The target is a CYTH domain-containing protein from a Chloroflexota bacterium, possibly a single domain of the full protein. Its site combines strands, neighbouring loops and a helical face, and the binder, an 89-residue minibinder, meets it mainly through helices 3 and 4.

Target sequence: MMMEIEVSFKIPNNKLFGKYYDCQCIGEYGIGIVSEHKVVDDYYDTINNDIWSAGYKLRLRHILNNHFVTIKSSKSNHPRFSVRNEFEFEIDEDIVDITRWKNAYAVHLLERIIENKVLELKFQLRQNRHIRDIYFEKVNVGILSLDVVRVFYDNLELDMFSILEVEIHNMNNLFILDEICNEIEDDGFCITHVAKLSRAAKAIEDYKSIRKNYVE

Starting binder: LKEKIKNSNPKELKKAVIELFEEAAKKSKSDTELQLKAKSLMDEVFKAVKESGNSDSLKVIVDIFMKVDKMLASDNFSKEAFRKFLSKL

Every structure and verdict here comes from computation, and no affinity has been measured. Each mutant is compared with the baseline, the best design up to that point.

Q: The binder's L36, on helix 3, packs against V83 on a target strand. What does L36R do?

A: The mutant is a far poorer predicted binder, and the model cannot place it reliably. A charged side chain probably suits the nonpolar valine much less than leucine does.

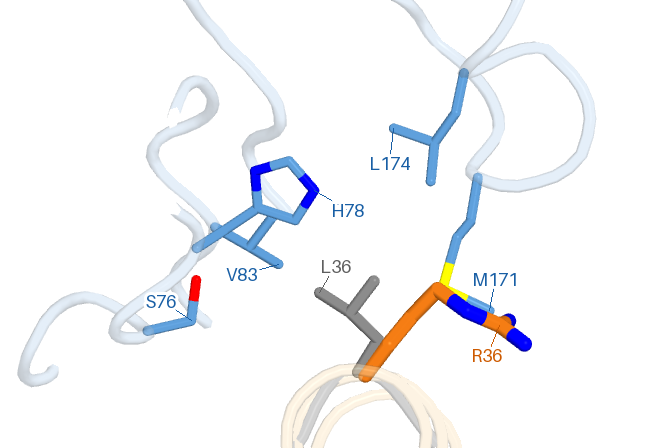
L36R overlaid on the baseline pose near target H78, V83 and M171, with the old side chain gray, the new one orange and target residues blue. Here and below, any dashes link polar atoms that lie close in one sampled model; the discussion ignores those that don't recur across predictions.

Q: On binder helix 4, M66 lies against the target's L109, R112 and I113. How does M66R fare?

A: It is predicted to bind far worse, with no dependable pose. Arginine would put a positive charge among hydrophobic side chains and beside the target's own R112, so both burial and repulsion may count against it.

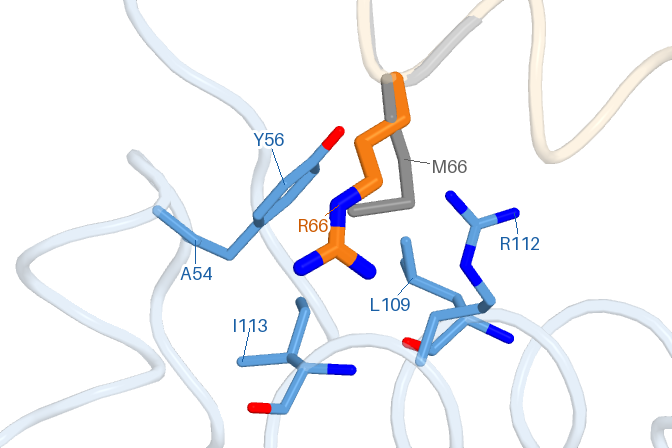
M66R overlaid on the baseline pose, with target L109, R112 and I113.

Q: What if the same methionine, with its contacts to L109, R112 and I113, becomes proline in M66P?

A: The predicted effect is strongly negative, and the binder's placement is uncertain. Proline lacks the backbone NH that a helix needs and has little reach, so it probably distorts helix 4 while leaving the hydrophobic patch uncovered.

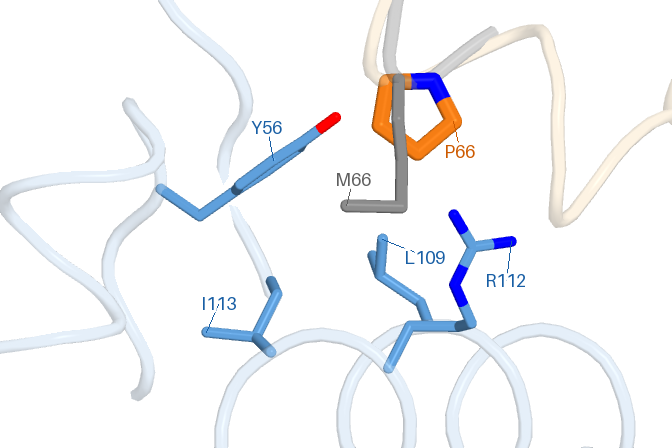
M66P overlaid on the baseline pose, with target Y56, L109, R112 and I113.

Q: Binder D43 rests against target M1, and binder D63 forms a salt bridge with target R112. What follows from D43N with D63N?

A: The pair is predicted to destabilize the complex greatly, leaving no trustworthy pose. Asparagine keeps aspartate's size but drops its charge. Losing the salt bridge is a plausible cause, though the two mutations cannot be separated.

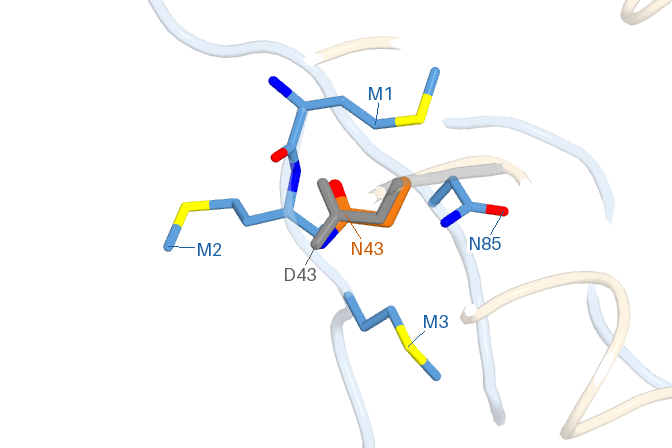
D43N overlaid on the baseline pose, with target M1, M2 and M3.

Q: Binder V62 sits against the target's Y105, H108 and L109, while the binder's loop residue S74 only grazes target N77. What about V62K with S74G?

A: By the model, this mutant is much less likely to bind, and its pose is unresolved. A long, charged lysine seems a poor fit for the valine's largely nonpolar surroundings, although glycine may also loosen the loop.

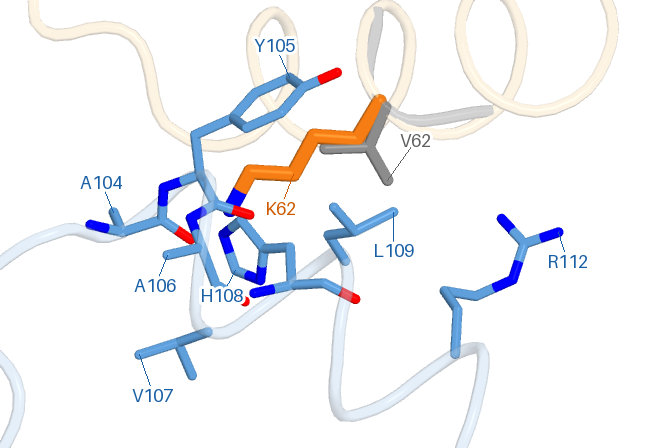
V62K overlaid on the baseline pose, with target Y105, H108 and L109.

Q: Back at binder L36, which packs on target V83, what does L36M do?

A: Predicted binding is about the same, so the baseline stays. Methionine keeps V83 and also reaches the target's H78 and M171. A flexible hydrophobic chain appears acceptable where arginine is not, but the wider contact brings no clear gain.

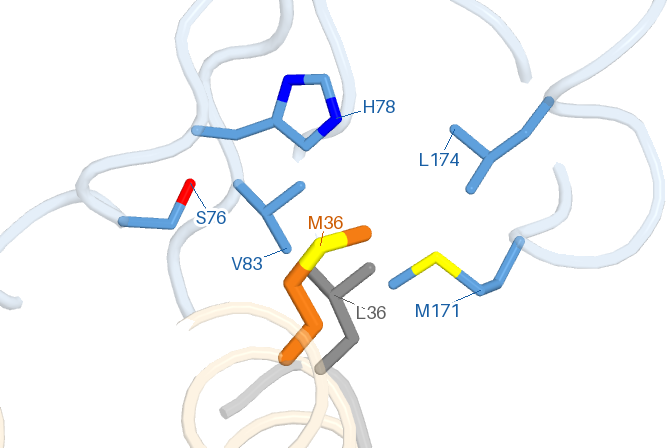
L36M with target H78, V83 and M171.

Q: Binder M42 lightly brushes target M1 and N85, and binder L58 just reaches target A104, Y105 and H108. How does M42S with L58Y compare?

A: It is a much poorer predicted binder, without a reliable pose. Such faint contacts do not explain the drop. Serine might weaken the binder's own packing, or tyrosine might crowd the target helix.

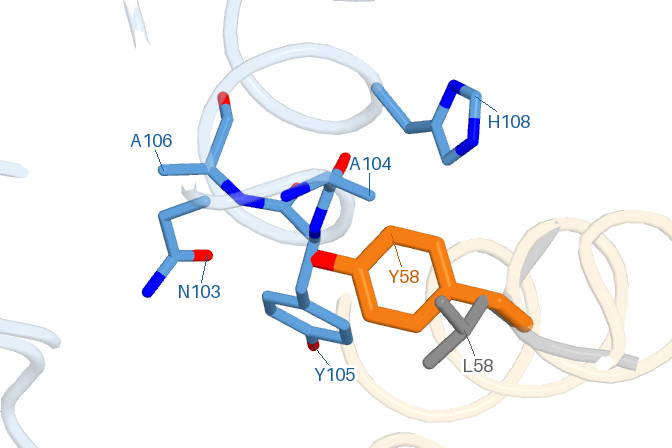
L58Y overlaid on the baseline pose, with target A104, Y105 and H108.

Q: Binder L36 touches target V83, and binder F46, also on helix 3, contacts target M1, F87 and Y105. What happens with L36E and F46L?

A: The predicted effect is large and negative, and no convincing arrangement emerges. Glutamate brings charge to a nonpolar contact, while leucine removes a ring from an aromatic cluster. Either could be responsible.

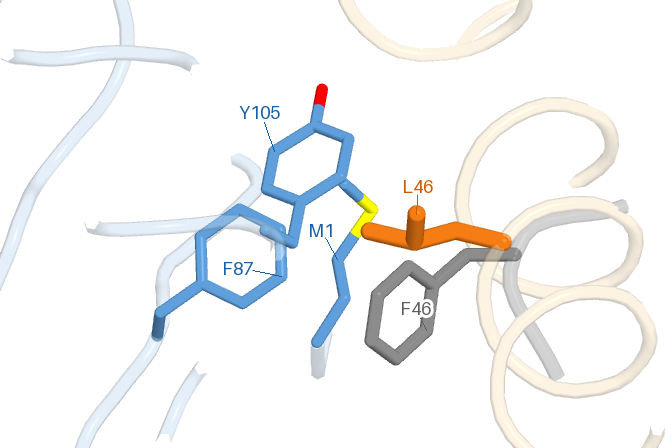
F46L overlaid on the baseline pose, with target M1, F87 and Y105.

Q: Binder L58 skims target A104, Y105 and H108, and binder A73, at the end of helix 4, skims the target's S74. What of L58F with A73D?

A: This mutant is predicted to bind much worse and cannot be placed with confidence. The old contacts offer little explanation. A ring may be too bulky at 58, or aspartate may be unfavourable at a helix's C-terminal end.

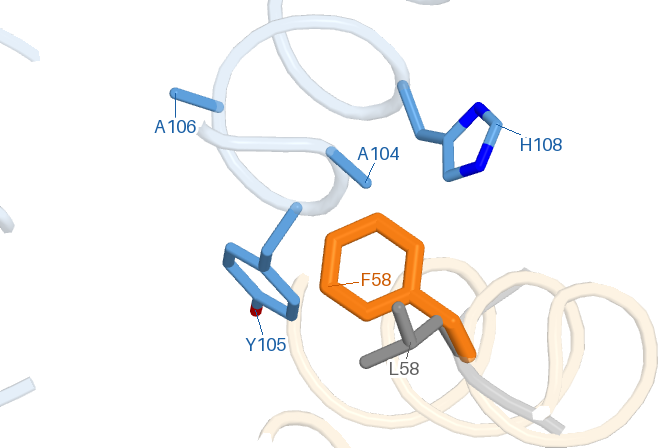
L58F overlaid on the baseline pose, with target A104, Y105 and H108.

Q: The binder's S74 makes only glancing contact with target N77. What does S74Y change?

A: The predicted effect is roughly neutral, and the baseline is kept. Y74 hydrogen-bonds to N77 through its backbone, and binder L36 gains target M171, but binder Q35 loses its hydrogen bond to the N77 backbone. These shifts may simply cancel.

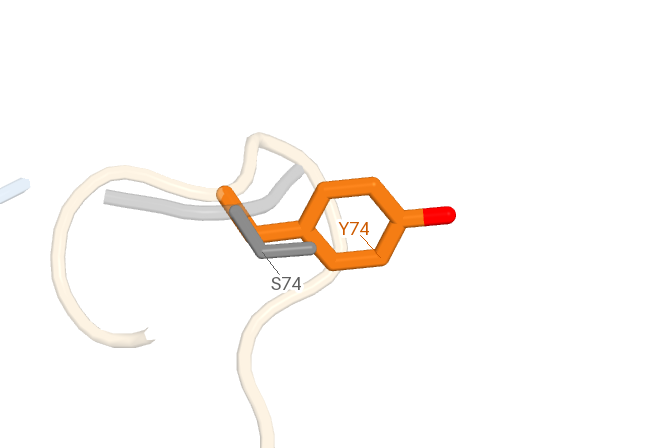
S74Y, with no target residue close enough to be drawn.

Q: Binder S40 contacts target M3, and binder F65 lies against target M1 and Y105. How do S40E and F65I fare together?

A: They are predicted to destabilize the complex severely, and the pose becomes doubtful. Glutamate adds bulk and charge beside a methionine, and isoleucine lacks the flat face that phenylalanine offers Y105. Both may contribute.

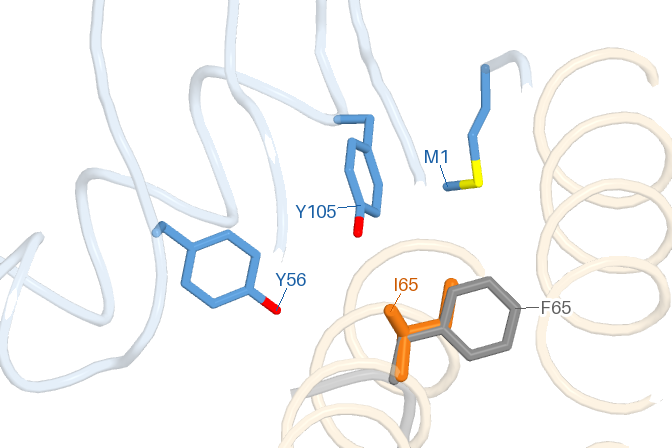
F65I with target M1, Y56 and Y105.

Q: Binder M42 has marginal contact with target M1 and N85, while binder D63 pairs with target R112. What comes of M42I with D63W?

A: The model finds the mutant far less likely to bind and settles on no credible pose. Tryptophan cannot form the salt bridge, which may again matter, but the branched isoleucine could also disturb helix 3.

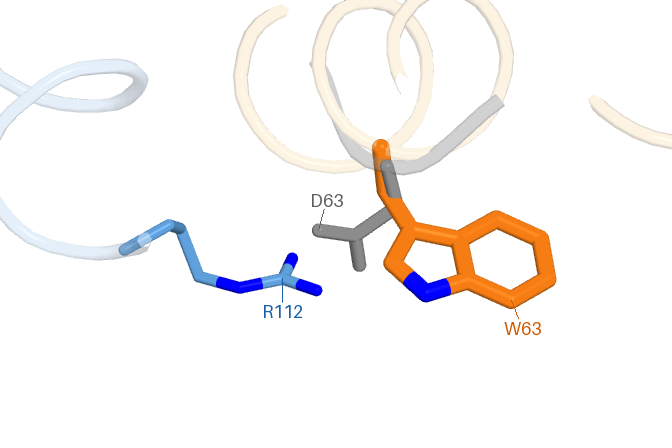
D63W overlaid on the baseline pose, with target R112.

Q: Binder L36 meets target V83, and binder D69, on helix 4, hydrogen-bonds to target Y56. What is the effect of L36F with D69A?

A: The result is a far poorer predicted binder whose position is unclear. Alanine's side chain cannot accept the tyrosine's hydrogen bond, and a rigid ring may fit less easily at 36 than methionine. Neither effect is isolated.

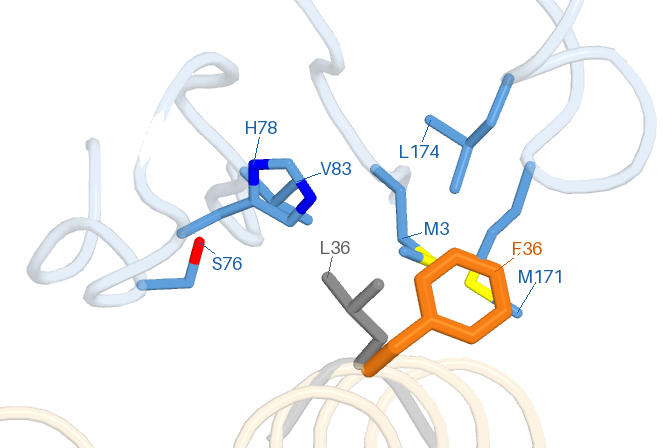
L36F overlaid on the baseline pose, with target H78, V83 and M171.

Q: Binder K39, on helix 3, packs on target S76, V83 and N85. It hydrogen-bonds to the backbone of target S74 and, through its own backbone, to N85. What does K39R do?

A: It is predicted to bind far better and becomes the new baseline. R39 keeps both of those hydrogen bonds, adds others to the target's S73, S76 and N85, and packs on M3, V83, R84 and N85. Binder L36 gains target I5, F81 and M171, while binder Q35 loses its bond to N77. Arginine's flat guanidinium group donates hydrogen bonds in several directions, which probably suits this polar pocket better than lysine's single amine.

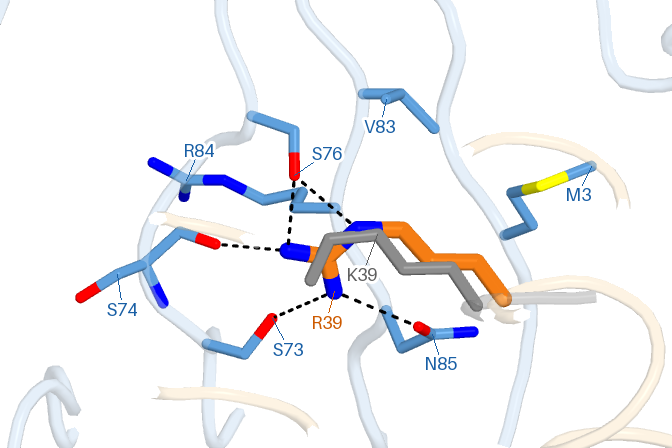
K39R with target S73, S74, S76, V83 and N85.

Q: In this baseline, binder T32 on helix 3 touches target H78 and F81, and binder S55 on helix 4 hardly reaches target H108. What about T32F with S55D?

A: The mutant is a better predicted binder, and both mutations join K39R in the baseline. F32 keeps H78 and F81 and adds target V83 and L174, while D55 packs against H108 and hydrogen-bonds to it. Binder Q35 gains a hydrogen bond to target S76, though binder L36, M42 and L72 lose contacts with target F81, N85 and S76, respectively. The ring plausibly fills a hydrophobic patch and the carboxylate complements the histidine, but the credit cannot be divided.

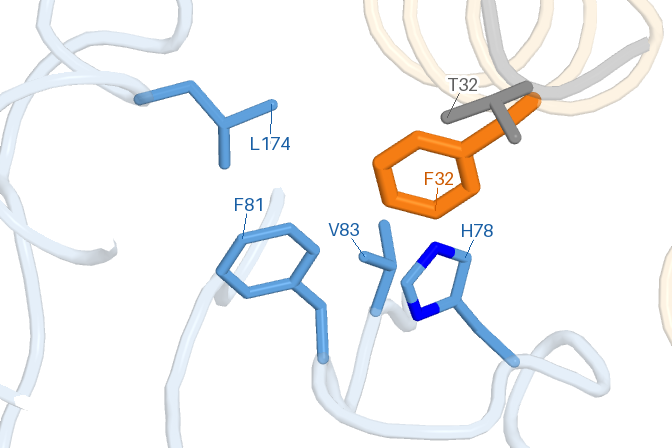
T32F with target H78, F81, V83 and L174.

Q: Binder L36 now packs on target I5 and V83, and the binder's loop residue D75 grazes target N77. How does L36D with D75E compare?

A: It is predicted to bind worse, so the baseline stands. D36 contacts target M171 instead, and E75 still only grazes N77. Binder F32 shifts to target P79, losing F81, V83 and L174. Charge at 36 is the likelier cause, since it could unsettle the shared hydrophobic patch, but it is not tested alone here.

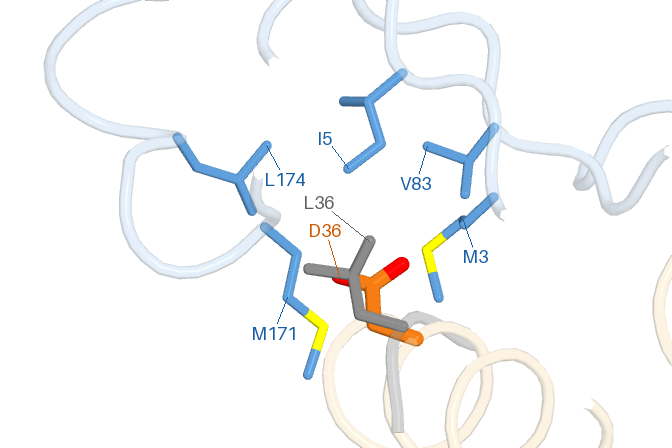
L36D with target I5, V83, M171 and L174.

Q: Binder F46 lies against target M1, F87 and Y105, and binder D69 both packs on and hydrogen-bonds to target Y56. What happens with F46V and D69I?

A: The predicted effect is sharply negative, with no secure pose. Valine is probably too short to span the aromatic cluster, and isoleucine offers Y56 no polar partner. Their shares are unknown.

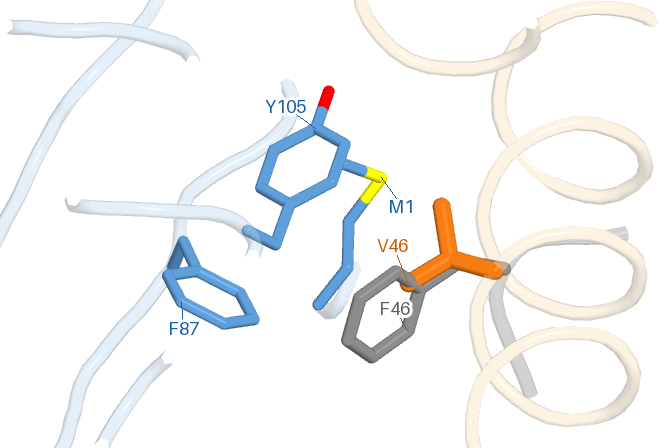
F46V overlaid on the baseline pose, with target M1, F87 and Y105.

Q: Binder D43 rests on target M1, and binder D75 is at the fringe of target N77. What do D43E and D75P do?

A: Predicted binding is essentially unchanged, and the baseline stays. E43 still meets M1 and P75 remains peripheral, although binder Q35 and R39 lose their hydrogen bonds to target S76. A longer acid at 43 and a loop proline seem tolerable together.

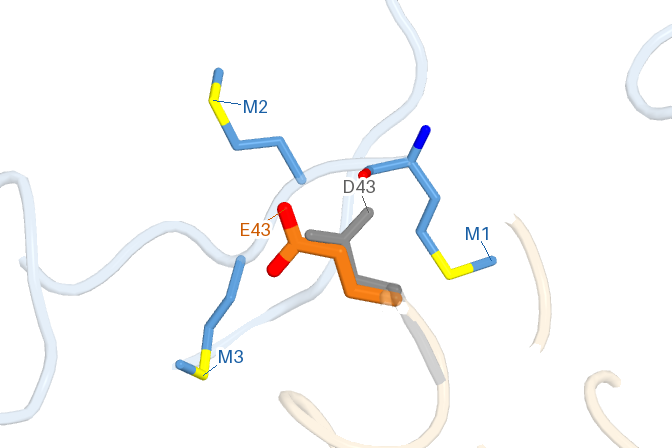
D43E with target M1, M2 and M3.

The best design overall carries T32F, K39R and S55D. It is a far better predicted binder than the start, and its interface is modelled with confidence.

Final binder: LKEKIKNSNPKELKKAVIELFEEAAKKSKSDFELQLKARSLMDEVFKAVKESGNDDSLKVIVDIFMKVDKMLASDNFSKEAFRKFLSKL

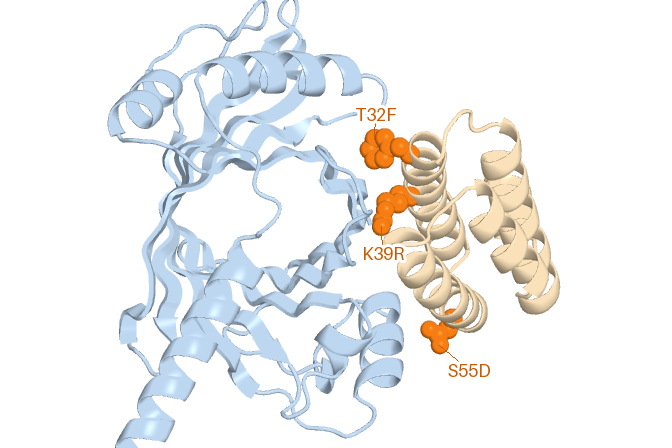
The final complex, with the target pale blue, the binder pale orange and the side chains that differ from the start as orange spheres.

On binder helix 3, the predictions most clearly favor arginine at 39, hydrogen-bonding to the target's S73, S74, S76 and N85. They favor leucine or methionine at 36 against target V83 and, as a pair, phenylalanine at 32 on the adjoining hydrophobic patch with aspartate at 55 facing target H108.

On helix 4, they favor keeping M66 against target L109 and I113. With less certainty, because these positions change only in pairs, they favor the binder's aromatic F46 and F65 near target Y105, a small nonpolar V62, and the acids D63 and D69 opposite target R112 and Y56. The binder's loop positions 74 and 75 appear more forgiving. The predictions argue against charge at 36 and against arginine or proline at 66, and more tentatively against rings at 58, removing the aromatics or neutralizing those acids.